# Designing a minibinder for a histidine kinase/HSP90-like ATPase domain

The target is a histidine kinase/HSP90-like ATPase domain-containing protein from Sphaerisporangium rufum.

Target sequence: MTETAGTIGTVETMETAETGAVGRMPGIGRLAPAAVTDRTRSLYDLLAEWSRRTRVNVEVWAMPALPVADAVADAVYDVVAEVLRLVETHTAPRTLSFALTTGRGGLRLTICDDGRGAGPAGTARSAEIMKRCFRQVGGTLTVRAVAGEGLTVHGRIRP

Starting binder: MKAKIEKLPDGRLRLRISDGFYVFKEDGFWVIYFDDEESSEEYDTMEEAIDAIAEFYFEEVIEKGKKFTESPEELREELYEALEEFLKAINQ

Modelled complex:
Amino acid sequence: MTETAGTIGTVETMETAETGAVGRMPGIGRLAPAAVTDRTRSLYDLLAEWSRRTRVNVEVWAMPALPVADAVADAVYDVVAEVLRLVETHTAPRTLSFALTTGRGGLRLTICDDGRGAGPAGTARSAEIMKRCFRQVGGTLTVRAVAGEGLTVHGRIRP
Amino acid sequence: MKAKIEKLPDGRLRLRISDGFYVFKEDGFWVIYFDDEESSEEYDTMEEAIDAIAEFYFEEVIEKGKKFTESPEELREELYEALEEFLKAINQ
């Protein structure tokens, strides 16, 4: 978990460098001007604590070092929390993969696991909750749930 | 990942990440192109570009049902090296 340091080091950079890394901010202002690094740190902590508790490996492919608006960070956090809850019900998940990116094109969130889930009917309520979270901040989100396969969630917030 | 610097017939350089993924440096921006330049996204910094490439690579692997052949750390190290090499090639 924490020993995949290169990617986790990206998150550590966000924790450490975000307090001192103002000069490295990209075009995040397109989402909304706000200092939201505590929310990103909370997201990392959520993933890390979940991974330790469940023993599911979490691979972080990308985590932004830049602040995002509070409302956006909350929406992302709520979606991630719901995904984690769902994956706990899956059979034999070994890895959950996570990517969160920001840039001139807005925000992208992608999460998937390699366990075996219940499929569309068993996921419908959670999918509606997650879609609403993103809709409230002007984004869109899709959920792919096929019985016997892992969950895939894609979220997008355009600038 | 086997990124390669390619020279186009018009003399421009691009970095091929994989089939369907190309990187250019244009007007101070990192530009990632898909599907033979039919779609593109722009990024202000190398770190943002690496994040995006990693995310697109991740999505492609999952969508095609393939297995990851490297860790996130290994991929990001390879991308940093490839993009640095690409910058050097452009700046000649």
């Amino acid at each position: 978990m924490t020993e995949t340091a290169g990617t986790i080091g990206t998150v550590e950079t966000m924790e450490t460098a975000e307090t001192g890394a103002v000069g490295r901010m990209p075009g995040i202002g397109r989402l909304a001007p706000a200092a939201v690094t505590d929310r990103t740190r909370s997201l990392y902590d959520l993933l890390a604590e979940w991974s330790r508790r469940t023993r599911v490996n979490v691979e972080v492919w990308a985590m932004p070092a830049l602040p995002v608006a509070d409302a956006v960070a909350d929406a992302v956090y709520d979606v991630v929390a719901e995904v984690l809850r769902l994956v706990e019900t899956h059979t034999a998940p070994r890895t959950l993969s996570f990517a969160l990116t920001t840039g001139r094109g807005g925000l992208r969130l992608t999460i998937c696991d390699d366990g075996r889930g219940a499929g569309p009917a068993g996921t419908a309520r959670s999918a509606e909750i997650m879609k609403r979270c993103f809709r409230q901040v002007g984004g869109t989100l899709t959920v792919r749930a096929v019985a016997g396969e892992g969950l895939t969630v894609h979220g997008r917030i355009r600038p | 990942m086997k990124a390669k610097i390619e020279k186009l017939p018009d003399g421009r350089l691009r970095l091929r990440i994989s089939d369907g993924f190309y990187v250019f440096k244009e007007d101070g921006f990192w530009v990632i192109y898909f599907d033979d330049e039919e779609s593109s996204e722009e990024y202000d910094t190398m770190e943002e570009a690496i994040d995006a490439i990693a995310e697109f690579y991740f999505e492609e692997v999952i969508e095609k049902g393939k297995k990851f052949t490297e860790s996130p750390e290994e991929l990001r190290e390879e991308l940093y090296e490839a993009l640095e090499e690409f910058l050097k090639a452009i700046n000649q």

All structures and binding outcomes here are computed predictions, not laboratory measurements.

## Round 1

Q: Is E42W + A54G + F68W predicted to be better, worse or a tie?

A: Worse. The model cannot place this variant reliably. In the starting binder, E42 forms a salt bridge with target R104, which tryptophan cannot do. Binder A54 grazes target W61, and F68 rests against the same ring. Any of the three mutations could be responsible, so the starting design stays.

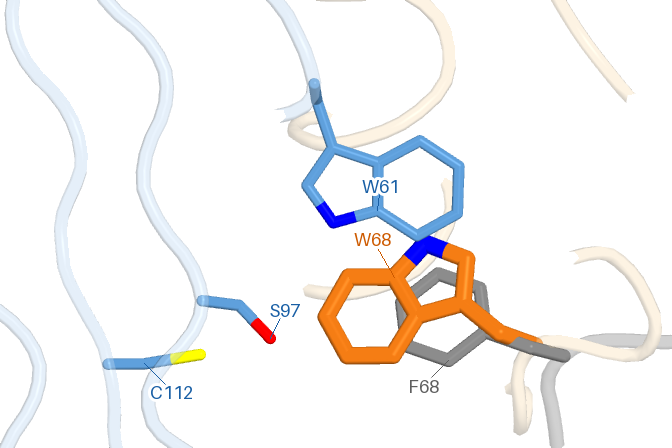
F68W near target W61, S97 and C112, with the old side chain gray, the new one orange and target residues blue. In every panel, a dashed line is a polar contact in that particular model; only those that persist from model to model count as bonds in the text.

## Round 2

Q: What is the predicted binding outcome of E55R + P72M + E73I?

A: Impaired binding. Again no dependable complex emerges. E55, in the binder's first helix, lay across target A99 and T101 and hydrogen-bonded to T110. P72, in the second helix, nestled against target V60 and W61, while E73 had no lasting contact. Arginine may be repelled by nearby target R108, or methionine may fit poorly, but this round cannot separate them.

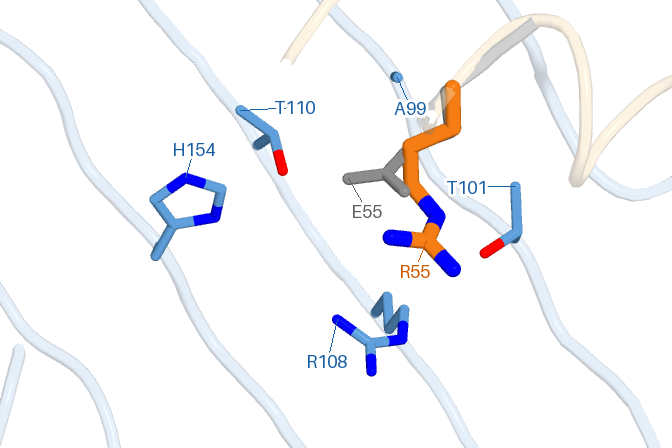
E55R laid onto the earlier pose, near target A99, T101, R108 and T110.

## Round 3

Q: How would E84K change the modelled interaction with the target?

A: It would strengthen it. Neither residue at this second-helix position keeps in touch with the target. Binder E55 gains a hydrogen bond to target T101, but the contacts do not explain how E84K would cause that. The variant becomes the best design so far.

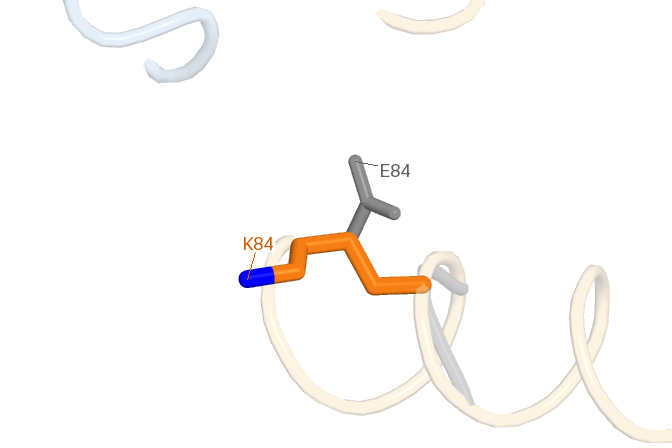
E84K, with no target residue close enough to be drawn.

## Round 4

Q: Does D44Y come out better, worse or tied in the prediction?

A: Tied. In a binder loop, D44 forms a salt bridge with target R104. Tyrosine instead leans on that arginine and hydrogen-bonds to it. The binder shifts, and its E59 gains a salt bridge with target R108. These exchanges seem to balance, and D44 stays.

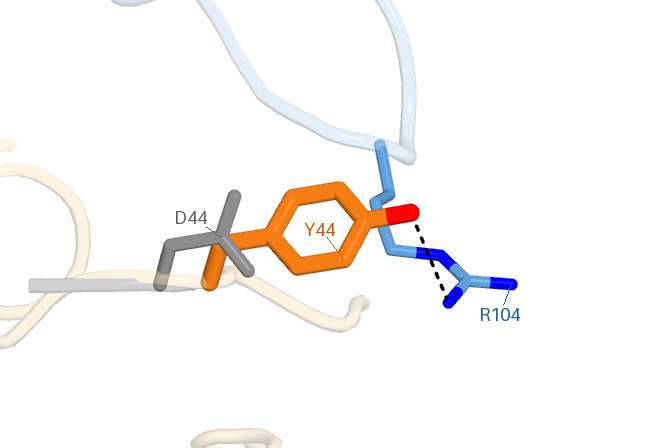
D44Y beside target R104.

## Round 5

Q: How does computed binding fare with E41W + D51V + F58Q?

A: It is greatly impaired. The variant has no trustworthy placement. Binder E41 loses the charge that paired with target R108 and R156, and D51 had touched target A62. F58 had spread over target W61, S97, A99, T110 and C112, a largely uncharged patch that probably suits an aromatic ring better than glutamine. The blame cannot be apportioned, and all three mutations are dropped.

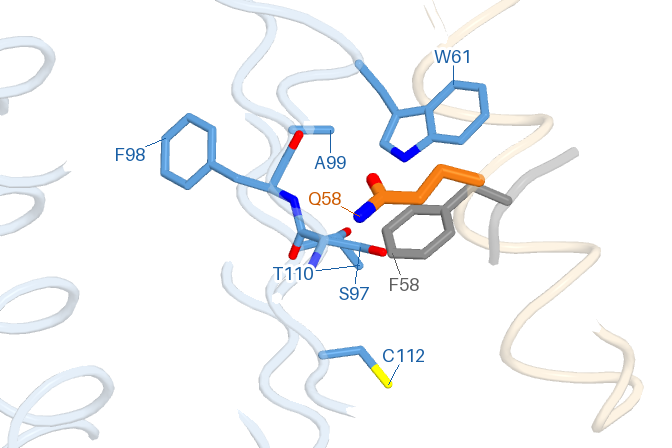
F58Q among target W61, S97, A99, T110 and C112.

## Round 6

Q: What would E73N do to the predicted interaction?

A: It likely wouldn't change it. Binder E73 has no persistent partner, and asparagine only brushes target E12. The position appears peripheral, and the mutation is not kept.

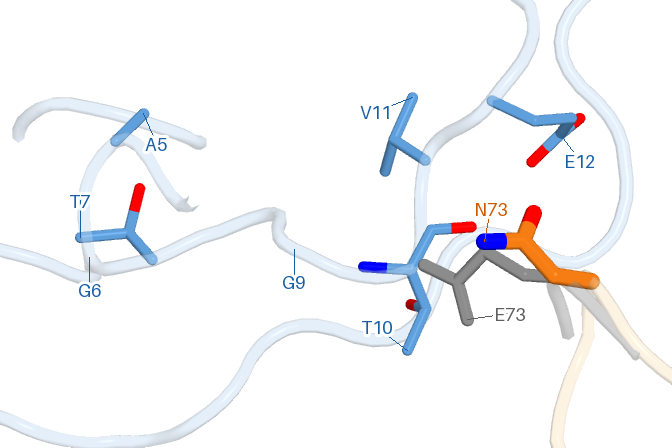
E73N near the target stretch from A5 to E12.

## Round 7

Q: Better, worse or a tie: what is predicted for E55F + E73K?

A: Far better. Binder F55 gives up the glutamate's hydrogen bonds to target T101 and T110, but covers more of the sheet, adding L100 and L109 to A99, T101, R108 and T110. A flat, nonpolar ring plausibly suits this surface better than a partly buried charge.

Binder E59 also gains a hydrogen bond to target H154, while binder Y43 and Y57 lose contacts. K73 stays clear of the target, so F55 is the likelier cause, though it is not tested alone. Both mutations carry forward.

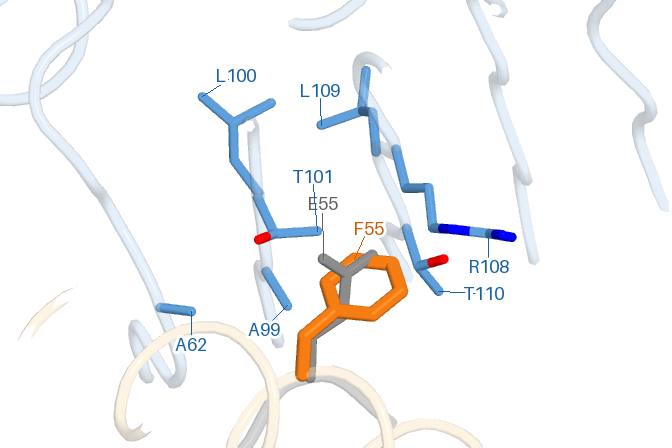
E55F against target A99, L100, T101, R108, L109 and T110.

## Round 8

Q: How would you characterise the predicted binding of A54W + F58Y + S71I?

A: Greatly impaired. The model finds no convincing arrangement. Binder A54 and S71 only skimmed target W61, and both become bulkier, while tyrosine adds a hydroxyl to the closely surrounded F58 ring. Crowding is a reasonable guess, but no single mutation can be blamed. None is kept.

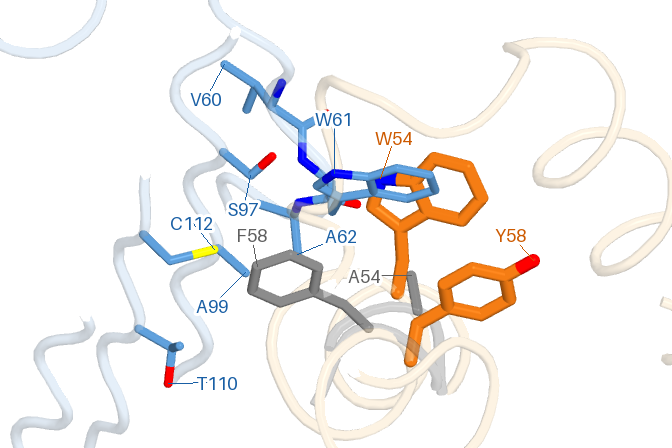
F58Y and A54W laid onto the earlier pose, near target W61, A99, T110 and C112.

## Round 9

Q: How would L75I alter the modelled interaction?

A: It likely wouldn't alter it. From the binder's second helix, leucine and isoleucine both offer a nonpolar surface to target W61. Binder Y57 and R76 also regain contact with W61, without a clear benefit. L75 stays.

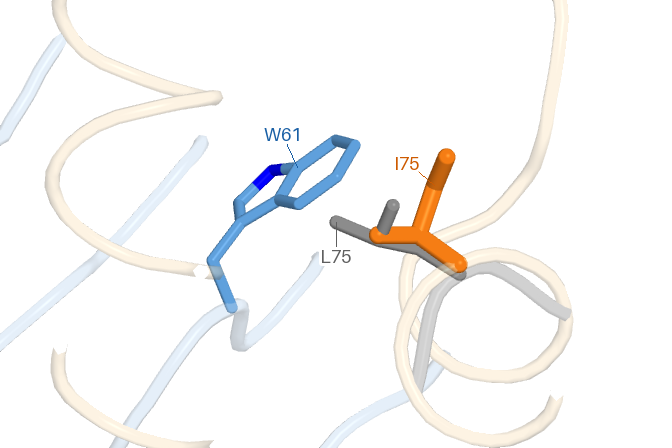
L75I beside target W61.

## Round 10

Q: Would you tag F68L as better, worse or a tie in the prediction?

A: Worse. Leucine in this binder loop still meets target W61, but the binder shifts position. Phenylalanine's broader ring may hold the tryptophan in a way the smaller side chain cannot. F68 stays.

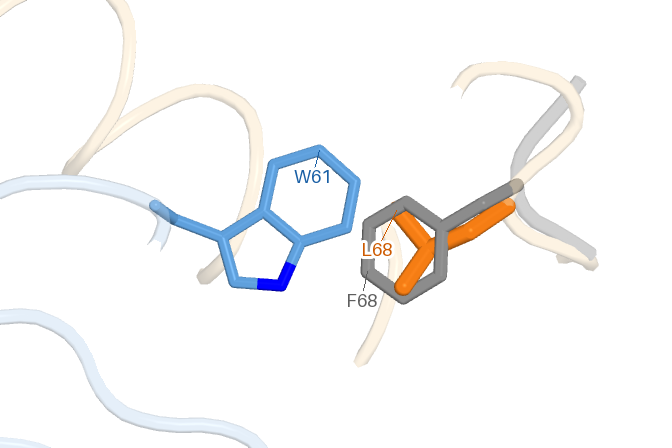
F68L beside target W61.

## Round 11

Q: What binding outcome is computed for F29L + D51Q + I62V?

A: Essentially unchanged binding. Binder L29 keeps the contact with target R104. Where D51 only grazed the target, Q51 hydrogen-bonds to the backbone of M63 and rests on P64. Binder Y43 regains target G103, but the shorter V62 hardly reaches target C112. Gains and losses may cancel, and the set is not adopted.

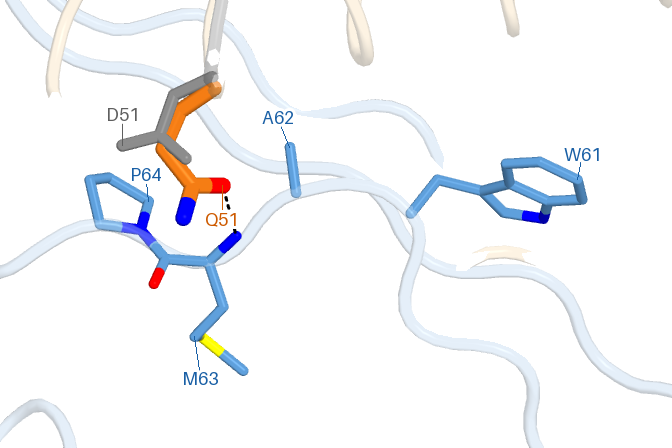
D51Q near target W61, A62, M63 and P64.

## Round 12

Q: What effect would E41R have on the predicted interaction?

A: It would weaken it. On the binder's fifth strand, E41 forms salt bridges with target R108 and R156. Arginine removes them and puts a positive charge close to R108. Renewed contacts from binder Y57 and R76 to target W61 do not compensate. This lone mutation argues for an acid here, and E41 stays.

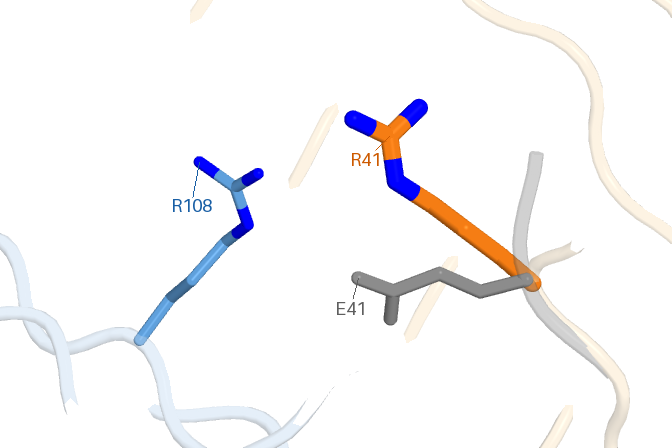
E41R beside target R108.

## Round 13

Q: Is the prediction for E42G + E70L + S71I better, worse or a tie?

A: Worse. Binder position 42 touches target R104 only lightly, before and after, and loop positions 70 and 71 remain at the fringe of target W61. A few contacts appear elsewhere, so the contacts do not explain the decline. Glycine might loosen the strand, but that is conjecture. The mutations are discarded.

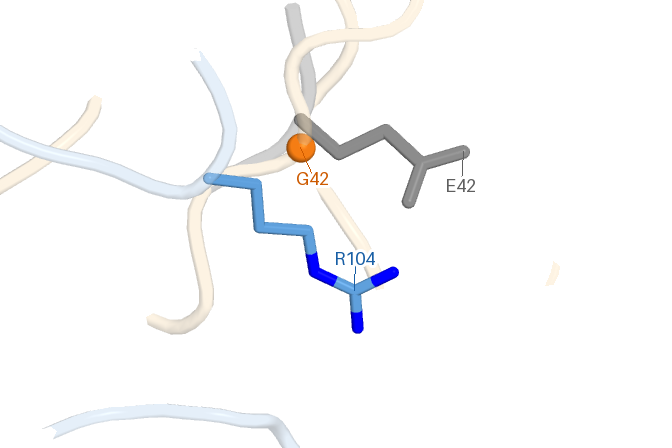
E42G beside target R104.

## Round 14

Q: How is binding predicted to respond to K4T + E42T + R76H?

A: It improves. Where binder E42 only grazed target R104, T42 sits against it and forms a backbone-to-backbone hydrogen bond. Threonine favors strands and may steady this pairing. Next door, binder Y43 settles against target T102 and G103.

Binder H76 hydrogen-bonds to the backbone of target W61, a bond R76 makes in only some designs. Position 4 remains away from the interface. The credit cannot be divided, and all three mutations carry forward.

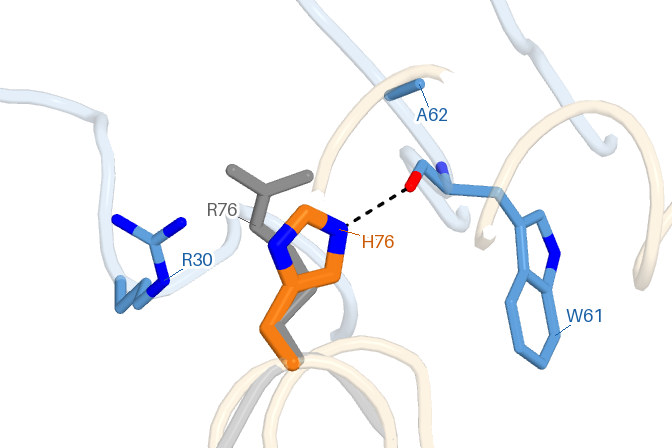
R76H near target R30, W61 and A62.

## Round 15

Q: How would D51N change the computed interaction?

A: It would strengthen it. In the binder's first helix, D51 makes only glancing contacts. Asparagine fits against target A62 and M63, and hydrogen-bonds to T101 and to the backbones of M63 and L100. Binder A52 adds a backbone hydrogen bond to target T101, and D44 closes on target R104.

Unlike a charged aspartate, an amide can donate hydrogen bonds as well as accept them, which probably explains the fit. Glutamine also reached the M63 backbone in round 11, although that combination only tied. N51 joins the best design so far.

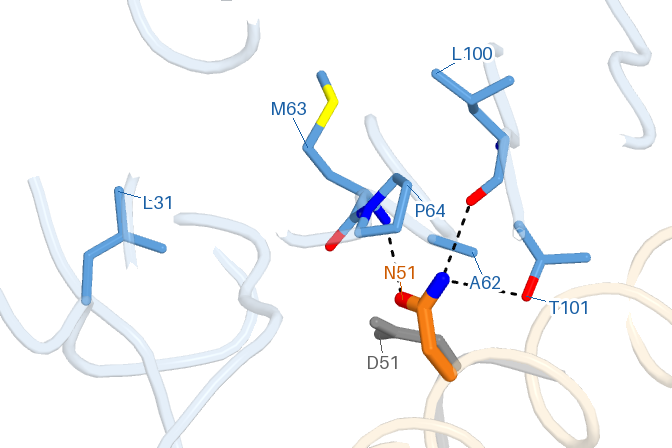
D51N among target A62, M63, P64, L100 and T101.

## Round 16

Q: Is E48H + F68N modelled as better, worse or a tie?

A: Worse. Binder E48 only skirted the target, whereas H48 meets target P64 and T102 and hydrogen-bonds to the backbone of A65. However, binder N51 trades its snug contact with target M63 for P64, and A52 loses its bond to target T101. Binder N68 still touches target W61, but without an aromatic ring. Round 10 makes that loss a suspect, though either mutation could contribute. Neither is kept.

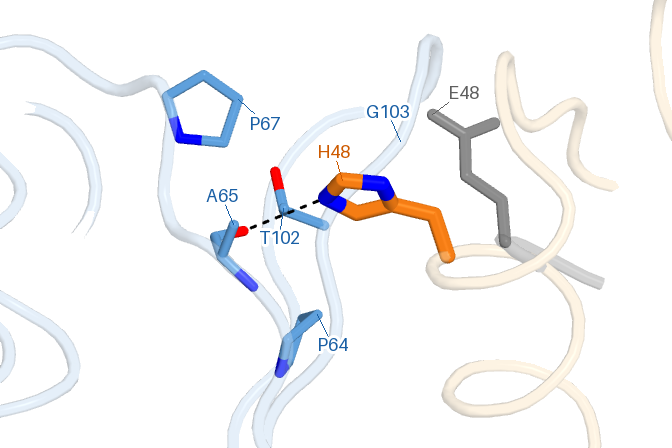
E48H near target P64, A65, T102 and G103.

## Round 17

Q: What is the expected binding outcome of F55Y?

A: Unchanged binding. Tyrosine covers the same target residues as binder F55 and adds a hydrogen bond to target T110. The shared ring seems to matter more than the hydroxyl, and F55 stays.

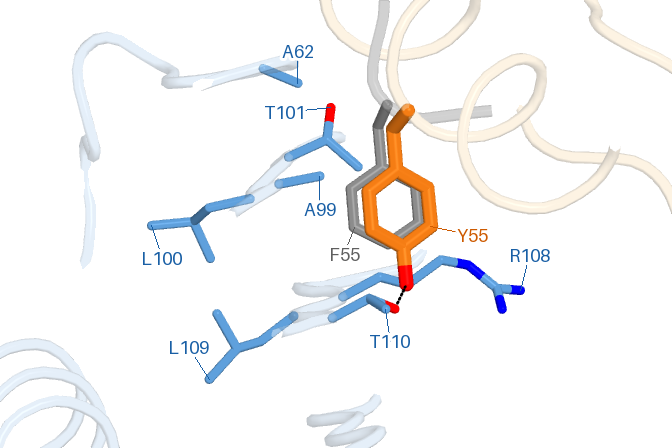
F55Y against target A99, L100, T101, R108, L109 and T110.

## The final design

The best design overall comes from round 15 and carries K4T + E42T + D51N + E55F + E73K + R76H + E84K. It is predicted to bind far better than the starting design, with a confidently modelled interface.

Final binder: MKATIEKLPDGRLRLRISDGFYVFKEDGFWVIYFDDEESSETYDTMEEAINAIAFFYFEEVIEKGKKFTESPKELHEELYEALKEFLKAINQ

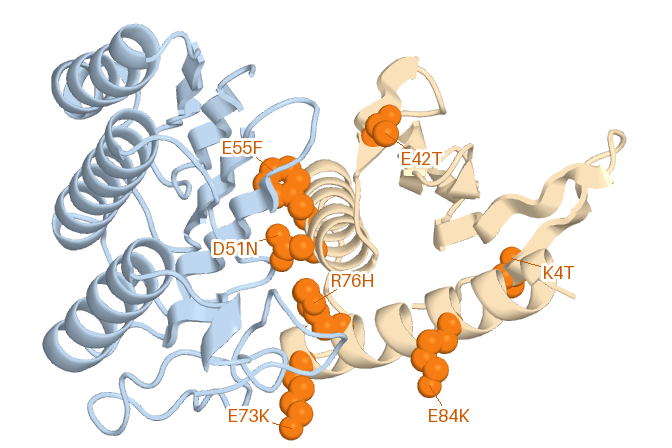
The whole final complex, with the target pale blue, the binder pale orange and the side chains that differ from the start as orange spheres.

## What this target wants from a binder

The predictions favor aromatic rings against the target's sheet. At binder position 55, phenylalanine and tyrosine serve about equally over target A99, L100, T101 and R108 to T110. Binder F58 covers the neighboring patch, with I62 reaching target C112 and E59 hydrogen-bonding to target T110 and H154. Both replacements of F58 fare badly, though only in combination with other mutations.

Around target W61, they favor nonpolar side chains: phenylalanine at binder position 68, proline at 72, and leucine or isoleucine at 75. Binder H76 adds a hydrogen bond to the W61 backbone.

The polar contacts call for specific partners. Binder position 41 favors an acid facing target R108 and R156, and position 51 favors asparagine, linking target M63, L100 and T101. Target R104 is held by binder F29, T42 and D44, with tyrosine tolerated at 44.

The predictions argue against a positive charge at binder position 41, against shrinking F68 and, less certainly, against adding bulk around W61. They also show that extra contacts alone do not ensure a gain, and that a position off the interface, such as 84, can still affect the computed outcome.